Target, holo-[acyl-carrier-protein] synthase from the Parcubacteria group: MGKSLQIAGIGIDVVEIADVEDARFKKRFAEYFLMPKEILLIPKGSKRAAFLASRFAVKEAVIKAFPKKLKPHDFIIEKKDVRPCISFSSKEYGRRYTVHISLSHTKHIAVAIAIVIQNGV

Starting design, an 80-residue minibinder: SRFFSFPLRGSISEEDLEKIERAMDRVLEEIFEKFFEEEEEEEEKGKSKEERRKRREEFYDEIEEMLDRFLEEVKRLVNQ

Modelled complex:
């Protein structure tokens, strides 16, 4: 009954929050992975490391899943309600691909799974 | 960080995609619950910082196994 969907890739990433805490001096590192709009969302204080670890895990999972070369600045992570979703800078990629994301984190780790679906034709 | 990347391509039905999406959420919930339980147990037992670190490394190996089983499930759905 449903149309055939084309899986273009699957990516998974696990990030230790402590590793991000050790790299917190690395404003440059956050700027490498996050677009200016995303940097504005970074909370201050004790929630910073978990937020960054979660964003890094999603970015990496998506990049690994994507069927073409994708750089961290080619897309942003947004939330619809409580679900993470992706907005591509490229309108072509936005038309051609749908990304399904699941994200979870504990006190110590963030885990993200991304599946890239190629939309019809 | 640890990672998995799979050059998995193929056709699936919308029903199978829904199964995969549910499996994605389920495996992450299982990882969260198990890791949370380990953290609570270690704190209640008063284990040292070093002991907790060693157990966490072993726990990451278990997480990889859980994710591997999830990925095998996905591969079966794609290859059917």
């Amino acid at each position: 009954m449903g149309k055939s969907l084309q899986i273009a890739g699957i990516g998974i990433d696990v990030v230790e929050i402590a590793d991000v805490e050790d790299a917190r001096f690395k404003k440059r590192f956050a700027e490498y992975f996050l677009m200016p709009k995303e940097i504005l969302l970074i909370p201050k204080g004790s929630k910073r490391a978990a937020f960054l670890a979660s964003r890094f895990a999603v970015k990496e999972a998506v990049i690994k899943a994507f069927p073409k070369k994708l750089k961290p600045h080619d897309f942003i992570i947004e939330k619809k309600d409580v679900r993470p979703c992706i907005s591509f800078s490229s309108k072509e990629y936005g038309r051609r691909y749908t990304v399904h994301i699941s994200l979870s984190h504990t006190k110590h780790i963030a885990v993200a799974i991304a599946i890239v679906i190629q939309n019809g034709v | 960080s640890r990672f998995f990347s799979f050059p998995l391509r193929g056709s699936i039905s919308e029903e199978d995609l829904e199964k995969i999406e549910r499996a994605m959420d389920r495996v992450l919930e299982e990882i969260f619950e198990k890791f949370f339980e380990e953290e609570e147990e270690e704190e209640e037992k008063g284990k040292s910082k070093e002991e907790r670190r060693k157990r966490r490394e072993e726990f990451y190996d278990e997480i990889e196994e859980m994710l591997d089983r999830f990925l095998e499930e996905v591969k079966r759905l794609v290859n059917q």

The site is mostly a sheet, where the target's hydrophobic I7, I10, I12, V111, I113 and I115 lie near its polar H100, S102, T106 and H108. The binder pairs two short strands with the target's backbone and lays two helices against its side chains. All structures and binding outcomes here come from a predictive model, not from measurement. Mutations always name binder residues.

How does the starting design respond to F3->G + E21->Q + L67->F? F3 in the first strand grazes target I12, D13 and K64; helical E21 hydrogen-bonds to target H100, and helical L67 touches target I12.

Prediction: Predicted affinity rises, and this variant becomes the current lead. Q21 keeps the hydrogen bond, while F67 also reaches target V111 and I113. The ring may cover this hydrophobic patch more fully, though no mutation is tested alone.

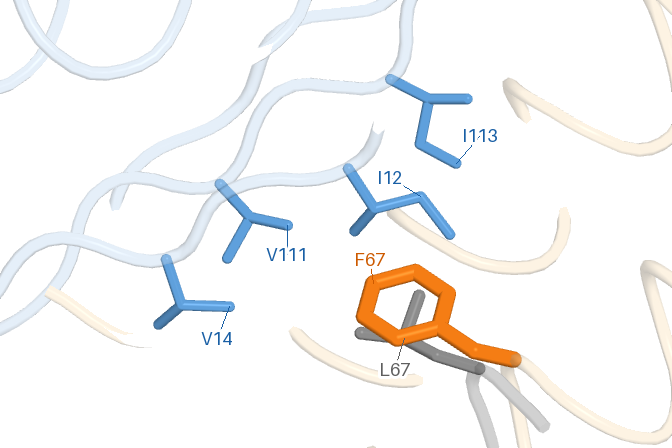
L67->F near target I12, V14, V111 and I113, with the old side chain gray, the new one orange and target residues blue. The close-ups each come from a single predicted structure, whose polar contacts are dashed; the text counts only contacts that most of the models share.

What does F70->E do? F70, in the second helix, rests against target I113.

Prediction: Predicted affinity falls, so the lead stands. E70 makes no lasting target contact, and binder R9, Q21 and M24 each lose some packing. A charged carboxylate is probably a poor substitute for a ring on this nonpolar surface.

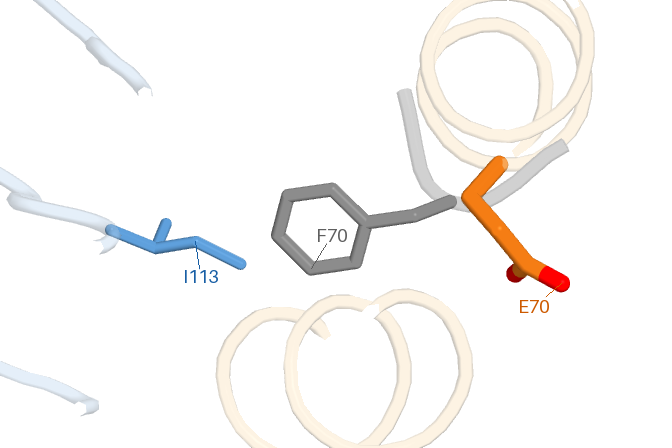
F70->E with target I113.

What about F35->Y, in the first helix, where the ring meets target T106, H108 and I109?

Prediction: Predicted affinity holds steady, and the lead is unchanged. Y35 keeps the same partners, suggesting that this partly polar edge accommodates a hydroxyl without rewarding it.

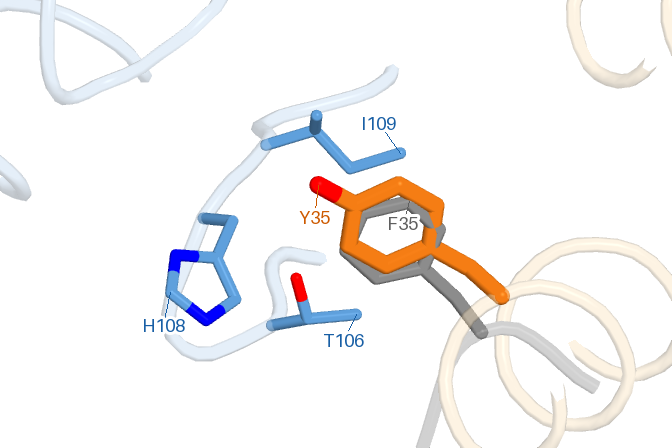
F35->Y beside target T106, H108 and I109.

How does F35->T + V74->I fare? It replaces that same ring, along with a second-helix valine touching target I10.

Prediction: There is little change in predicted affinity, and neither mutation is kept. T35 retains only target T106, I74 stays on target I10, and binder F59 and F67 pick up contacts. The ring at 35 seems dispensable, unless these gains mask its loss.

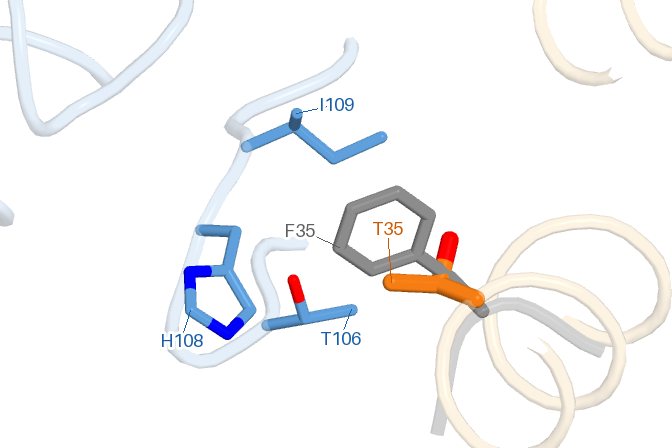
F35->T beside target T106, H108 and I109.

What follows from S11->L? This second-strand serine touches target K3 and hydrogen-bonds to target Q6.

Prediction: The lead stays, as predicted affinity hardly moves. L11 lies against target K3, Q6 and V121, so added packing may offset the lost hydrogen bond.

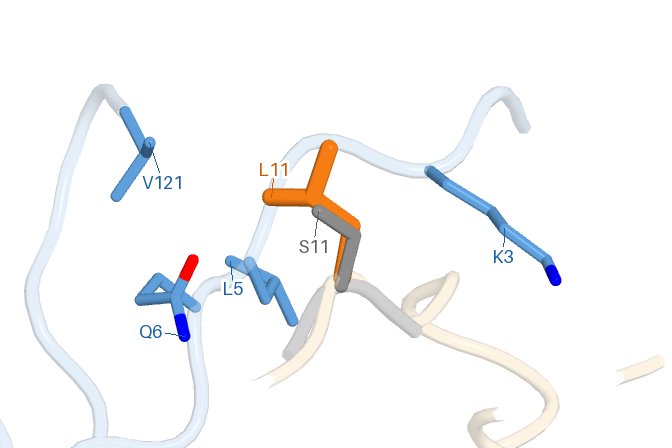
S11->L among target K3, L5, Q6 and V121.

What happens with E39->L + N79->Q? E39, in the first helix, hydrogen-bonds to target T106 and touches target K107 and H108; N79, near the binder's end, brushes target K3.

Prediction: Predicted affinity is about the same, and both are left behind. L39 keeps only target H108, and Q79 has no stable partner. These peripheral polar contacts apparently contribute little.

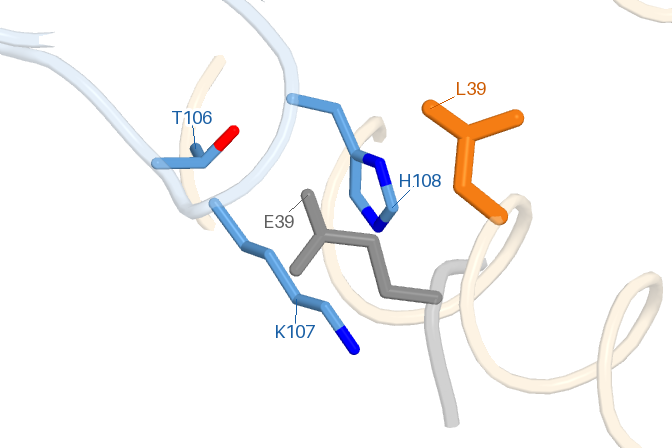
E39->L near target T106, K107 and H108.

What is the effect of I31->V, at a first-helix position that only skims target V111 and I109?

Prediction: The lead is retained, with predicted affinity essentially level. V31 remains marginal and binder F67 loses contact with target I113. The missing methyl group probably supplies little to the interface.

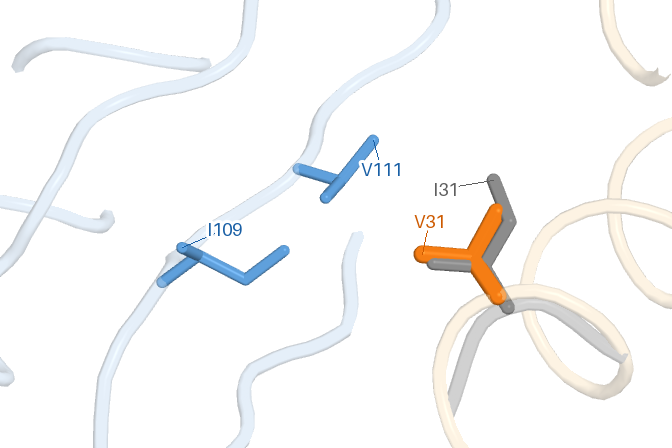
I31->V near target I109 and V111.

How does R9->T + I20->M compare? Loop residue R9 touches target A8 and hydrogen-bonds to its backbone, while helical I20 grazes target I7 and I115.

Prediction: Predicted affinity shows no clear shift, so neither is adopted. T9 keeps the contact without the bond, and M20 settles against both isoleucines. The second strand also loses hydrogen bonds to target S4 and Q6, so gains and losses may cancel.

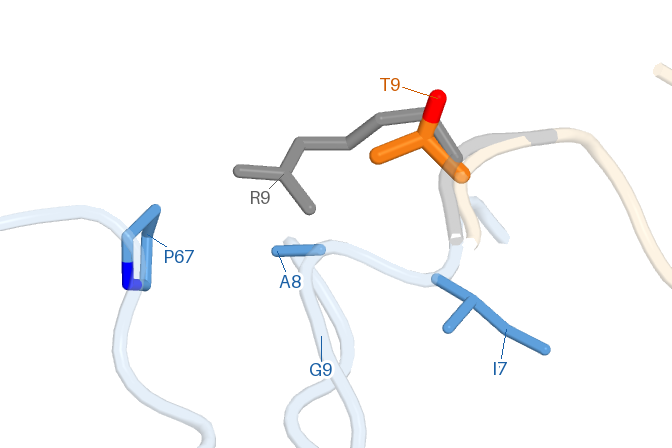
R9->T near target I7, A8, G9 and P67.

What comes of R2->H + R56->E + F67->L? R2 pairs with the backbone of target V14, helical R56 brushes target E16 and H108, and F67 covers target I12, V111 and I113.

Prediction: The combination is predicted to impair binding and is dropped. H2 preserves the pairing, E56 has no lasting contact, and L67 keeps only target I12. Reduced hydrophobic coverage would fit the first variant, but an acid near target E16 could also be responsible.

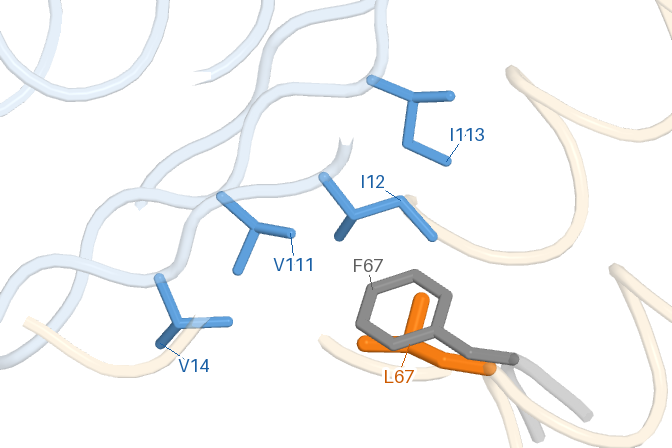
F67->L near target I12, V14, V111 and I113.

What does F6->S + S11->L bring? F6 pairs through its backbone with target I10, and S11 again starts out against target K3 and Q6.

Prediction: Predicted affinity increases, making this the current lead. S6 keeps the pairing, L11 rests on target Q6, and binder L8, I12 and V27 gain hydrophobic contacts, though some helix contacts go. Since S11->L alone is neutral, F6->S appears to matter, by itself or with L11. Removing the ring may let the strands settle closer.

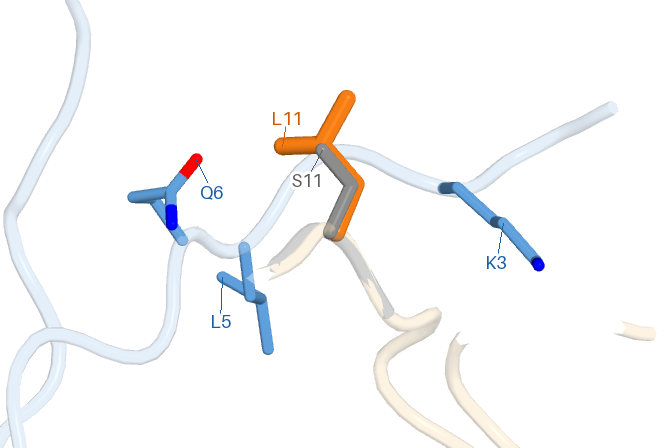
S11->L beside target K3, L5 and Q6.

And S5->A, where the first strand touches target K64?

Prediction: No real difference in predicted affinity emerges, and S5 stays. Alanine makes the same contact, so the hydroxyl seems unnecessary.

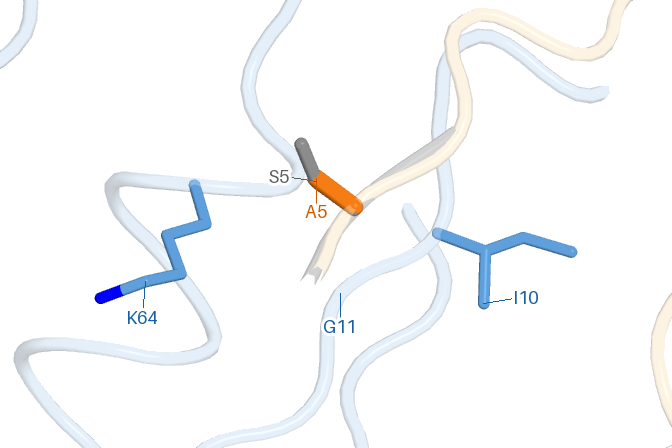
S5->A near target I10, G11 and K64.

Where does L11->A + I12->S + M24->I lead? L11 touches target Q6. Binder I12 pairs with the backbone of target S4 and L5 and contacts target L5 and I7. Helical M24 spans target I101, S102, I113 and I115.

Prediction: Predicted affinity falls sharply, and the variant is discarded. A11 makes only glancing contact, S12 retains just its backbone bond to target L5, and I24 reaches only target I113 and I115. Binder Q21 also loses its bond to target H100. Stripping hydrophobic contact from strand and helix together is the likely cause, though the shares cannot be separated.

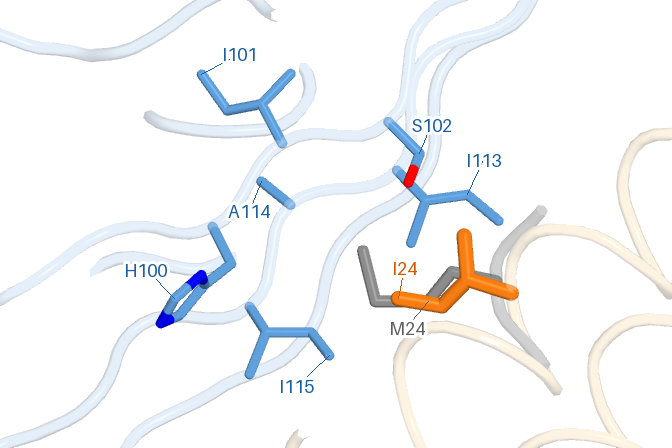
M24->I over target H100, I101, S102, I113, A114 and I115.

What about V27->P + F32->H in the first helix? V27 touches target I113, and F32 touches target T106.

Prediction: The lead stands, because predicted affinity decreases. P27 loses its contact, while H32 hydrogen-bonds to target S104 and touches target H105 and T106. Proline may distort the helix, or histidine may be too polar here; the new bond evidently does not compensate.

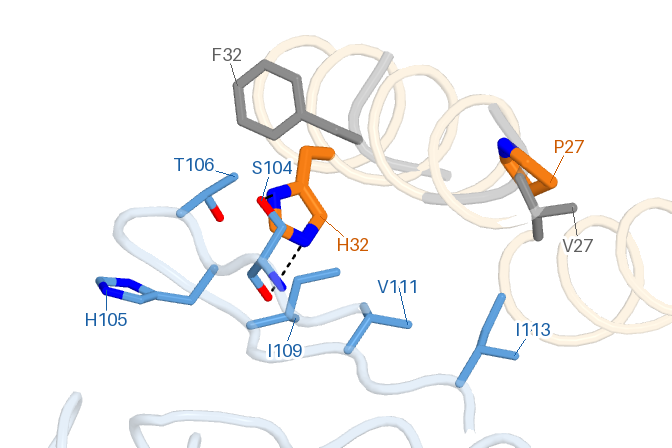
V27->P + F32->H with target S104, H105, T106, I109, V111 and I113.

How does S1->W + Q21->T + D25->Y turn out? Terminal S1 hydrogen-bonds to target D13 and touches target V15. Q21 bonds to target H100, while helical D25 forms a salt bridge with target R83 and a hydrogen bond with target S102.

Prediction: These mutations are predicted to impair binding and are not kept. W1 reaches target F29, F33, F56 and E60, and Y25 hydrogen-bonds to target R83, but the salt bridge and the bonds to target D13, H100 and S102 disappear. Those polar pairings may be worth more than the added aromatic surface.

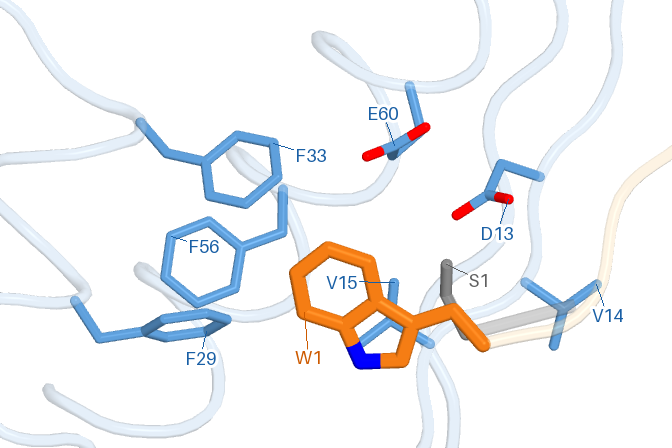
S1->W among target D13, V14, V15, F29, F33, F56 and E60.

What does K47->Y do, in the loop between the helices, where lysine has no lasting target contact?

Prediction: Predicted affinity rises, and the variant takes over as the current lead. Y47 also stays clear of the target, and the only new contact is between binder S1 and target F56. The contacts do not explain the gain.

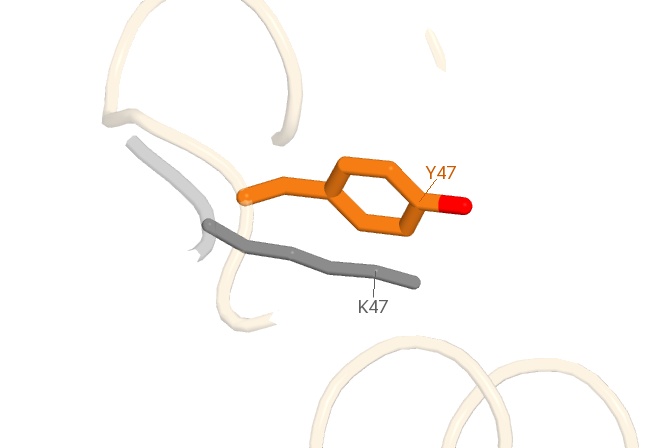
K47->Y, with no target residue close enough to be drawn.

What results from S1->Y + S5->D + N79->D? S1 bonds to target D13 and touches target V15 and F56, S5 meets target K64, and N79 brushes target K3.

Prediction: Predicted affinity decreases, leaving the lead in place. Y1 touches target F56 and E60 but gives up target D13 and V15, and neither aspartate forms a salt bridge with its nearby lysine. As with tryptophan, losing the D13 bond may contribute, though other mutations accompany both changes.

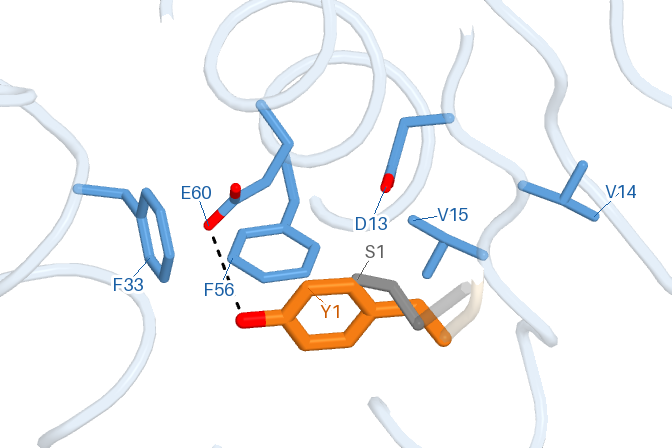
S1->Y among target D13, V14, V15, F33, F56 and E60.

The best design carries F3->G + F6->S + S11->L + E21->Q + K47->Y + L67->F. Its modelled interface is confident, and its predicted affinity is far above that of the start.

Final design: SRGFSSPLRGLISEEDLEKIQRAMDRVLEEIFEKFFEEEEEEEEKGYSKEERRKRREEFYDEIEEMFDRFLEEVKRLVNQ

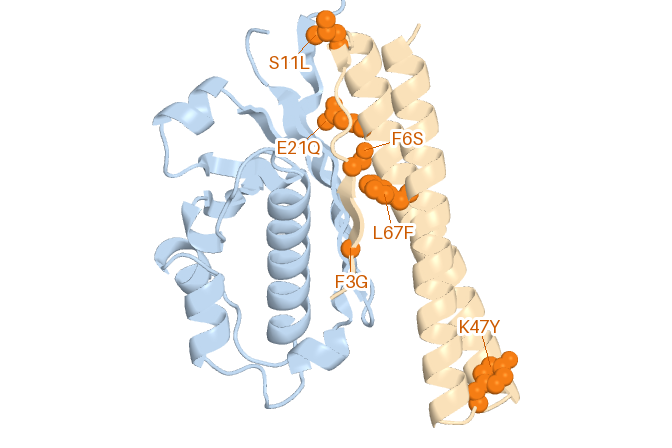
The whole final complex, target pale blue and binder pale orange, with side chains that differ from the start as orange spheres.

For this target, the predictions favor backbone pairing through binder positions 2, 4, 6, 10 and 12, with small residues acceptable at 3, 5 and 6. They favor hydrophobic side chains over the sheet: binder I12 against target L5 and I7, M24, V27 and L28 around target I113, and rings at 67 and 70 near target I10. Around that core they favor binder S1, Q21 and D25 as polar partners for target D13, H100 and R83, although these are only tested in combinations. Binder positions 31, 35 and 39 appear tolerant, and tyrosine is preferred at 47 for unclear reasons. They disfavor an acid at 70 and, less certainly, serine at 12, proline in the first helix and a bulky aromatic at position 1.